Mutations in a minibinder against an Hpt domain-containing protein

The target is an Hpt domain-containing protein from Christensenella.

Target sequence: MTFQEAAEKYSGQGIDLKDVLKRMGGNESLCVKFLHKFLEDQTYGEFCTAYGKDDMRQAMVHAHTLKGLGGNLGLRGVYEQSACIVDKLRSGETDIAREAQALKEAYEAAVDTIKRIG

Starting binder sequence: MSEREEVIEYFRRRYKKAKEEFLEVLEEYGDAKLAVAAFAFYAGIDFVDEEEIDEALELAEERGARKSAEELLEALEEEDEKELEELLEDLD

Predicted structure:
Amino acid sequence: MTFQEAAEKYSGQGIDLKDVLKRMGGNESLCVKFLHKFLEDQTYGEFCTAYGKDDMRQAMVHAHTLKGLGGNLGLRGVYEQSACIVDKLRSGETDIAREAQALKEAYEAAVDTIKRIG
Amino acid sequence: MSEREEVIEYFRRRYKKAKEEFLEVLEEYGDAKLAVAAFAFYAGIDFVDEEEIDEALELAEERGARKSAEELLEALEEEDEKELEELLEDLD
Repeated sequence: MTFQEAAEKYSGQGIDLKDVLKRMGGNESLCVKFLHKFLEDQTYGEFCTAYGKDDMRQAMVHAHTLKGLGGNLGLRGVYEQSACIVDKLRSGETDIAREAQALKEAYEAAVDTIKRIG
Repeated sequence: MSEREEVIEYFRRRYKKAKEEFLEVLEEYGDAKLAVAAFAFYAGIDFVDEEEIDEALELAEERGARKSAEELLEALEEEDEKELEELLEDLD
């Protein structure tokens, strides 16, 4: 589907593609380029690897990066759950299982949506 | 290399790519705001103060795109370093 079709279809569903388009000056081709680069970005996989090893310092580093990527690409669920994880780990709390599951669901939904664009 | 140094090197690699993409987008599209968006994506940062960025972009446009864009890039790198320092303090 086109970027504009996806922006209309997924409006209000935790992914703000209209915001991405606004940030890219209405350049749909560039929006698609950056969204597709998110599919190639290894940060989520790196977060999962670190979390699976109980390496909470590295998990926080990668969650911090995921927060930035999510915010810039209108991936609201990815942004929100990554931010929660960063805040919890900064405070010394390591029980992030609920947030990690929510992040997984948001990431998979974002990936599924992005794959339909272009 | 210490854990702190590994984190610094990780972000330096992202910033280097972000800087390259900033300059490519600026040269291709001639749009400093679009170049900032590319930088933010590759750096993996969320902009904290949109008003300051808008003011810097207005000044960059008044002074000429390339030179002012390099000044804006330096300012963005400084903001990234502040967030990195905060993250590294949390690791200590």

All structures and outcomes here are computed, so each verdict rests on a prediction and not on a measurement.

1. R14K+E21S+Y29K alters helix 1 of the starting binder, the first template. R14 forms a salt bridge with target D41 and packs against T65, E21 grazes target K33, and Y29 rests on target L30. Predicted binding is weaker, and the template is kept. The mutant cannot be placed reliably on the target, so its contacts offer no explanation.

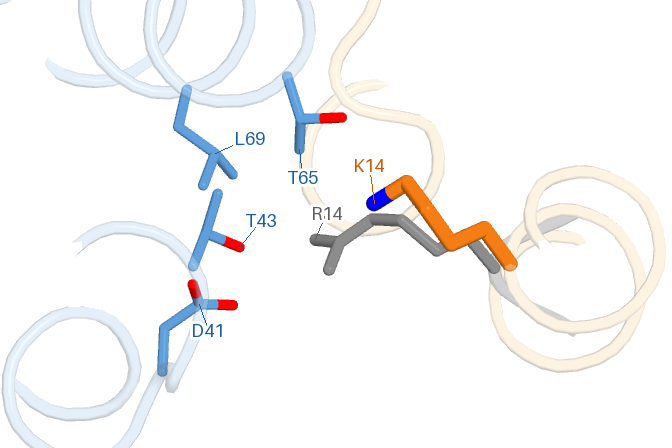
R14K with target D41, T43, T65 and L69, showing the old side chain in gray, the new one in orange and target residues in blue. Each close-up shows one of several predicted models, with close polar atoms joined by dashes; the text follows the consensus of the predictions, so the two can differ.

2. A40H+F47Y replaces A40, which makes a backbone hydrogen bond to target N72, and F47, a loop residue without lasting target contact. The pair is predicted to be neutral and is not adopted. H40 keeps the bond, probably because a backbone interaction depends little on the side chain, and Y47 only brushes N72.

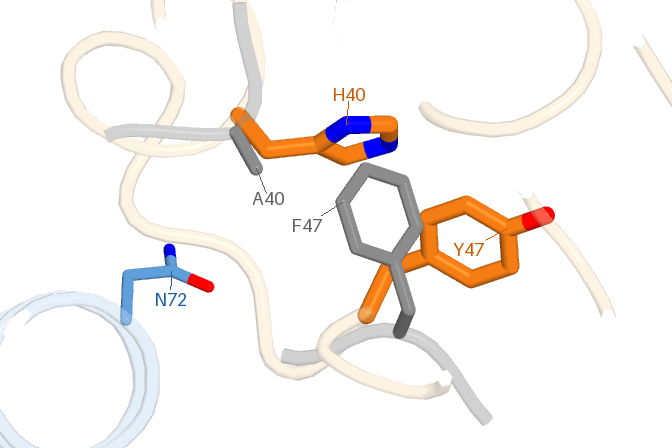
A40H+F47Y with target N72.

3. I45L+F47P changes the loop after helix 2, where I45 lightly touches target G68 and N72 and F47 has no steady partner. This design is predicted to bind more tightly and becomes the template. L45 makes a backbone hydrogen bond to N72, and P47 lies against target G71 and N72. Proline may stiffen the loop and fit the surface left open by glycine, although neither mutation is tested alone.

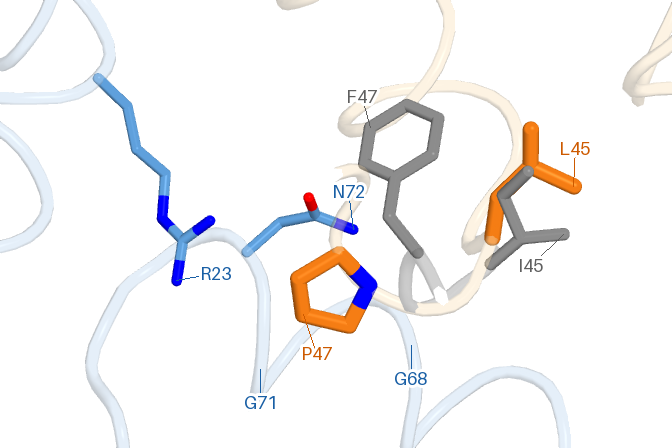
I45L+F47P with target R23, G68, G71 and N72.

4. V7F+L91Y involves both ends of the binder. V7 in helix 1 contacts target V61, while L91 in helix 4 contacts target R57 and M60 and makes a backbone hydrogen bond to R57. The mutations are predicted to be deleterious and are dropped. No dependable model of the complex emerges, so crowding by the larger rings is only a conjecture.

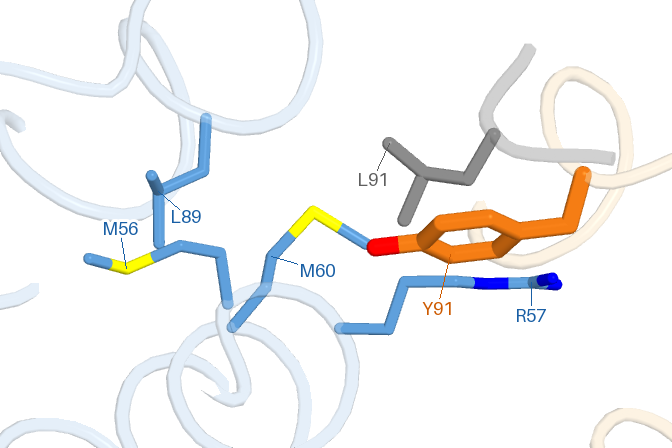
L91Y with target M56, R57, M60 and L89.

5. L34Q+L87V exchanges two leucines: L34 in helix 2 sits on target M24 and L30, and L87 in helix 4 currently leans on target R90. The combination is expected to enhance affinity and is carried forward. Q34 retains the old packing, adds target N27, and hydrogen bonds to both N27 and the M24 backbone. V87 packs against target H64. Glutamine plausibly suits a site where nonpolar side chains border polar groups, but its contribution cannot be separated from that of V87.

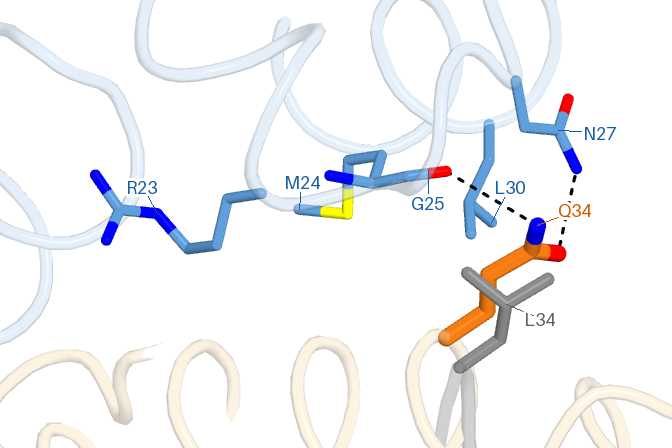
L34Q with target R23, M24, G25, N27 and L30.

6. E21P+Y29K lies in helix 1, where E21 now forms a salt bridge with target K33 and Y29 skims target N27, S29 and L30. The design is predicted to bind more weakly, leaving the template in place. P21 has no lasting contact, K29 just reaches N27, and binder Y10 and R14 lose their hydrogen bonds to target T65 and T43. Proline lacks the amide hydrogen that a helix needs and may distort this one, though Y29K could also contribute.

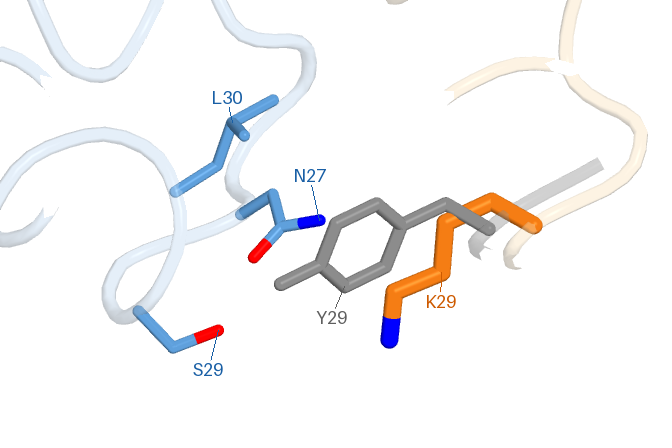
Y29K with target N27, S29 and L30.

7. E3K+Y10F modifies the early turns of helix 1. E3 forms a salt bridge with target R57 but lies near the like-charged D55. Y10 covers target V61 and H62 and hydrogen bonds to T65. The pair is predicted to be harmful and is set aside. K3 pairs with D55 instead of R57, while F10 keeps the ring packing but lacks the hydroxyl that bonds to T65. Either loss may outweigh the relief of charge repulsion.

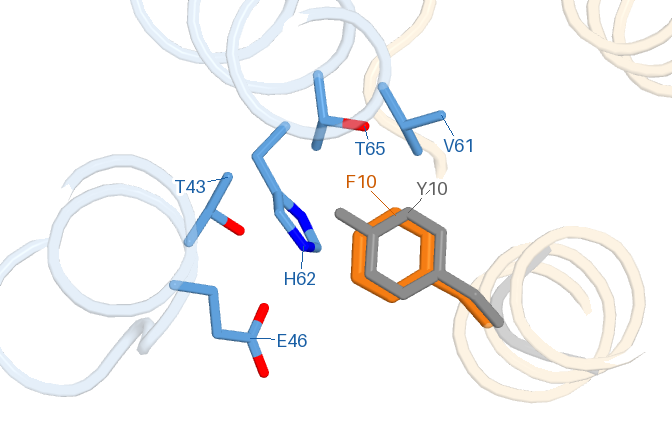
Y10F with target T43, E46, V61, H62 and T65.

8. A37R+G44N enlarges two small residues. A37 in helix 2 packs against target M24, and loop residue G44 makes glancing contact with target H64, T65, G68 and L69. These mutations are expected to reduce affinity, and the template stands. R37 bonds to the backbone of target R23, bringing two positive charges together, and N44 bonds to T65. The repulsion, the lost M24 packing and the loss of binder Q34's contacts with target N27 may cost more than the new bonds provide.

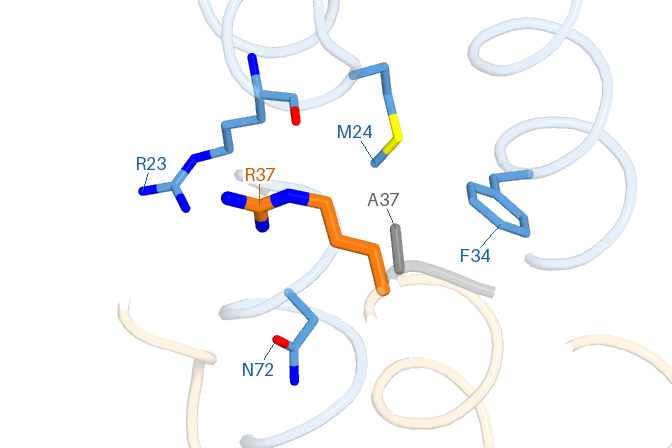
A37R with target R23, M24, F34 and N72.

9. K67A+D80A removes two charged side chains from binder helix 4, neither in steady contact with the target. Predicted binding is much stronger, and this design becomes the template. The alanines make no steady contact either, but binder F11 regains packing against target V61 and binder E50 meets target K22. An indirect effect on the binder's fold or seating is possible, but the contacts do not explain so large a gain.

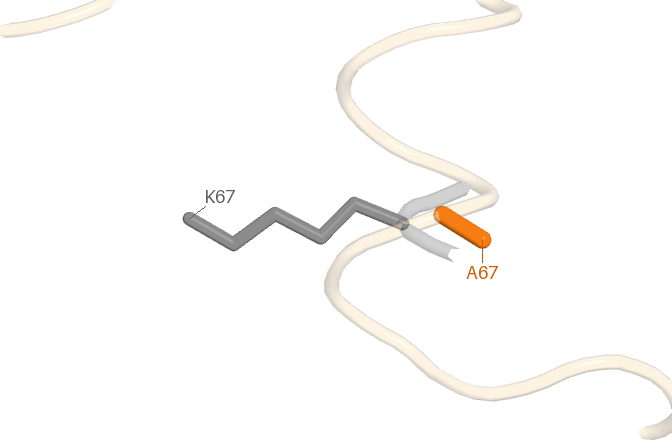
Binder mutation K67A, with no target residue near enough to draw.

10. A38V+F41R+V87Y affects helices 2 and 4. A38 touches target F34, F41 nestles among target F34, K37, F38, L69, N72 and L73, and V87 contacts target H64. The design is predicted to bind far more weakly and is discarded. V38 still meets F34 and Y87 adds contacts with target M60 and V61, but R41 loses K37, F38 and L69. Placing a charge in a largely hydrophobic pocket is the likeliest cause, although F41R is not isolated.

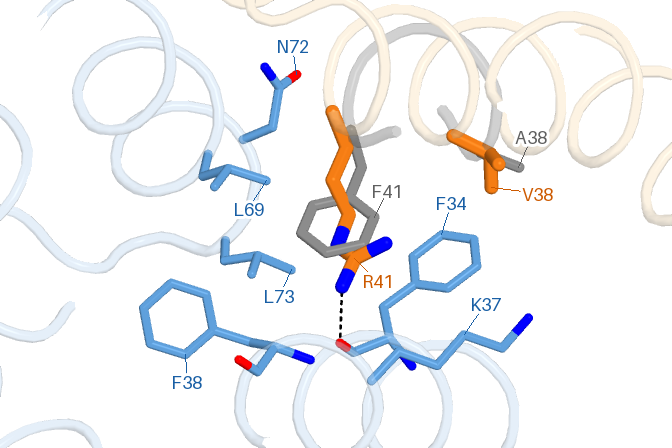
A38V+F41R with target F34, K37, F38, L69, N72 and L73.

11. Y42I+V48I+D90A spans helix 2, the following loop and helix 4. Y42 rests on target F34, V48 grazes target R23, and D90 packs against target M60 and R90, forming a salt bridge with the latter. The set is predicted to be beneficial and enters the template. I42 only brushes target K37, while binder E21 now contacts F34. I48 makes a backbone hydrogen bond to R23, and A90 keeps the packing without the salt bridge. Better anchoring of the loop may account for the gain, but no single mutation can be credited.

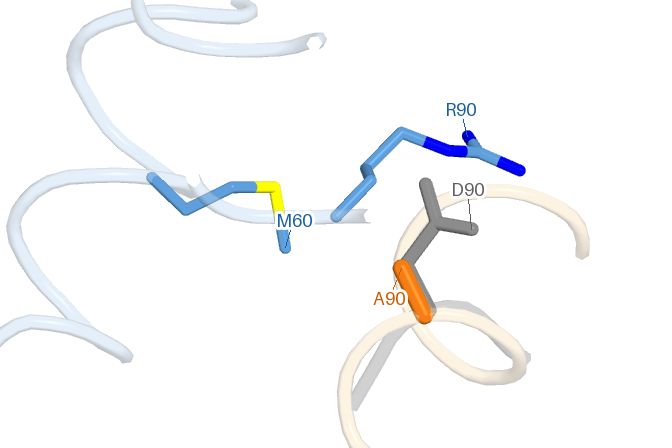
D90A with target M60 and R90.

12. F11M+K33R replaces F11 in helix 1, which lies against target V61 and H64, and binder K33 in helix 2, which skims target K22 and R23. Predicted binding is about the same, so the template is retained. M11 keeps only a faint contact with H64, R33 meets target G25, and binder E83 loses its hydrogen bond to H64. These changes may be minor or may offset each other.

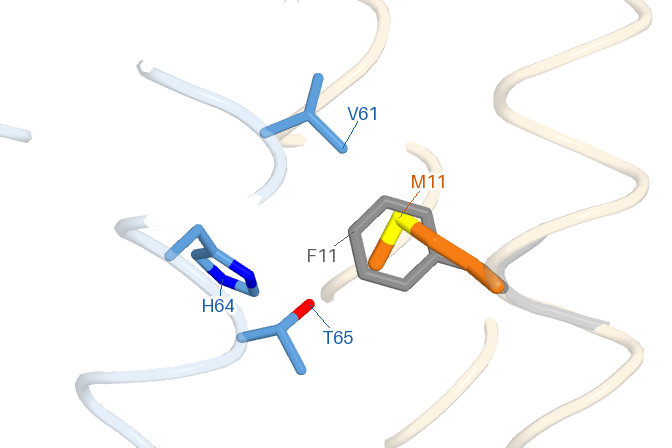
F11M with target V61, H64 and T65.

13. I42Y+P47Y puts tyrosines in place of I42 in helix 2, which lightly touches target K37, and loop residue P47, which sits on target G71. Weaker binding is predicted, and neither mutation is kept. Y42 regains target F34, but Y47 has no steady partner, and binder E21 and F41 lose contact with target F34 and F38, respectively. Phenylalanine and tyrosine both engage the target poorly from position 47, suggesting that proline fits better, though the reversion at 42 may also matter.

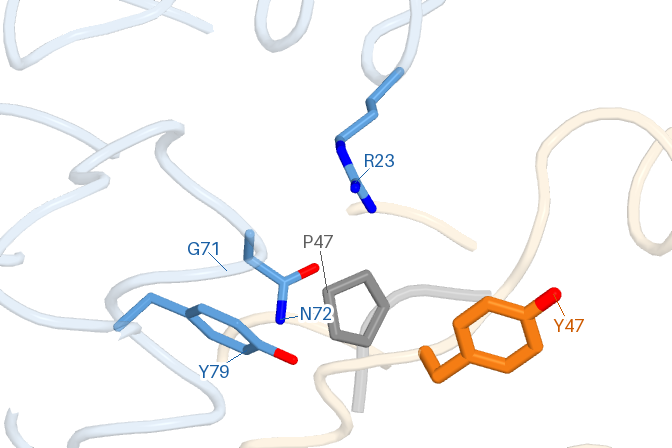
P47Y with target R23, G71, N72 and Y79.

14. F11M+A65P again removes the ring that contacts target V61 and H64, and also changes A65, a helix 4 residue with no lasting target contact. The pair is predicted to be harmless but is not carried forward. M11 just reaches H64, and P65 stays out of the interface. Proline is perhaps tolerated because it lies far from the part of helix 4 that meets the target.

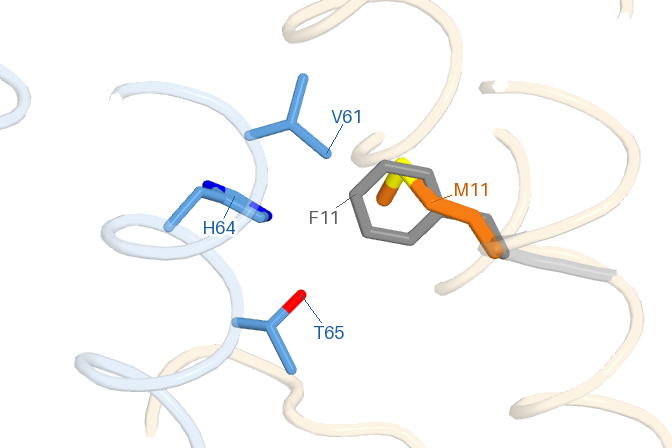
F11M beside target V61, H64 and T65.

15. E27K+R66F changes residues in helices 1 and 4 that have no steady target partner. The predicted effect is neutral, and the template is unchanged. Neither new side chain engages the target, which probably explains the tolerance.

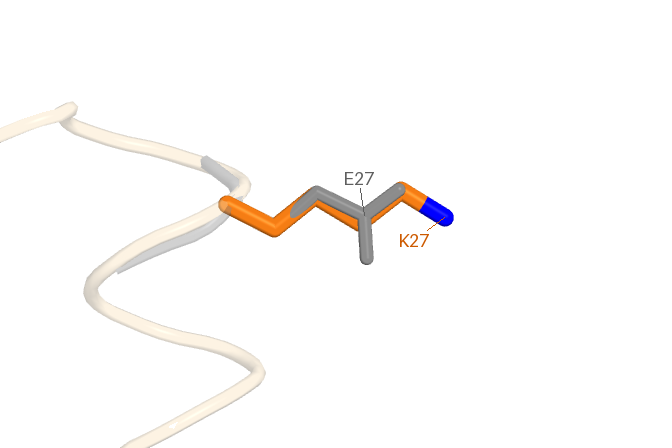
E27K, with no target residue near enough to draw.

16. F11M+E21M introduces two methionines into helix 1. F11 contacts target V61 and H64, while E21 forms a salt bridge with target K33 and packs against F34. Predicted affinity is essentially unchanged, and the mutations are not adopted. M11 again grazes H64, and M21 lies against K33 and F34. The salt bridge thus appears dispensable, at least when nonpolar packing replaces it.

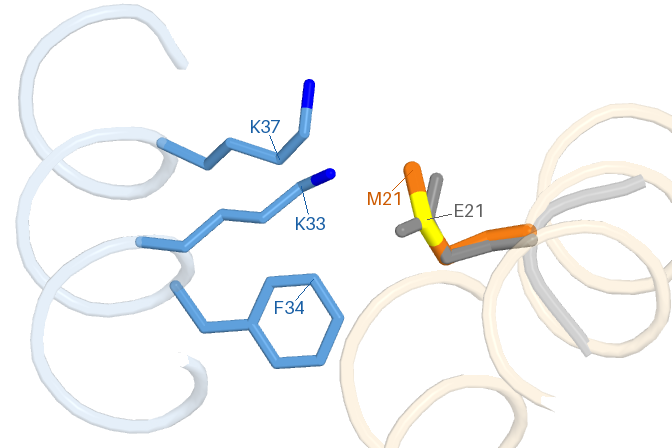
E21M with target K33, F34 and K37.

The best design overall is design 11, which carries L34Q+Y42I+I45L+F47P+V48I+K67A+D80A+L87V+D90A. It is predicted to bind far more tightly than the starting binder, and its interface is modelled with confidence.

Final binder sequence: MSEREEVIEYFRRRYKKAKEEFLEVLEEYGDAKQAVAAFAFIAGLDPIDEEEIDEALELAEERGARASAEELLEALEEEAEKELEEVLEALD

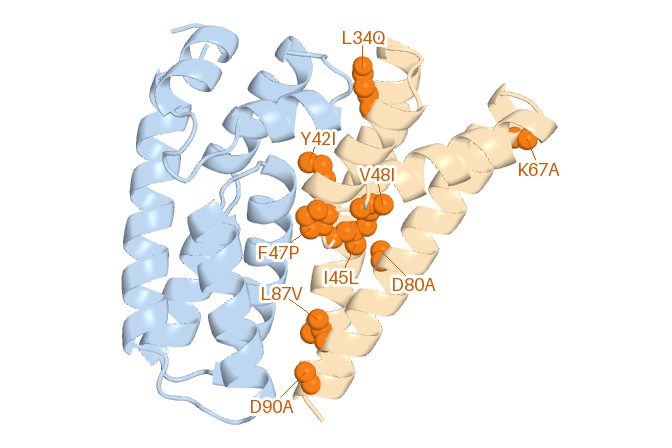
The final complex, with the target in pale blue, the binder in pale orange and side chains that differ from the start as orange spheres.

The predictions favor a hydrophobic center, with an aromatic ring at binder position 41 in the pocket lined by target F34, F38, L69 and L73, and small residues at 37 and 38 facing target M24 and F34. Beside it, they favor a glutamine at binder position 34 that bonds to target N27. In the loop, they favor proline at 47 against target G71, with L45 and I48 making backbone bonds to target N72 and R23.

A second patch, around target R57, M60, V61 and H64, takes aliphatic side chains at binder positions 7, 87 and 91. The favored designs also keep E3, the Y10 hydroxyl and R14 as partners for target R57, T65 and D41, respectively. Alanines at binder positions 67 and 80 are strongly favored as a pair, for unclear reasons, while positions 11 and 21 tolerate methionine.

The predictions argue against a charge at binder position 41, arginine at 37, proline at 21, lysine at 29, and aromatic rings introduced at 7 and 91. Because every design combines mutations, each of these single-position preferences remains an inference.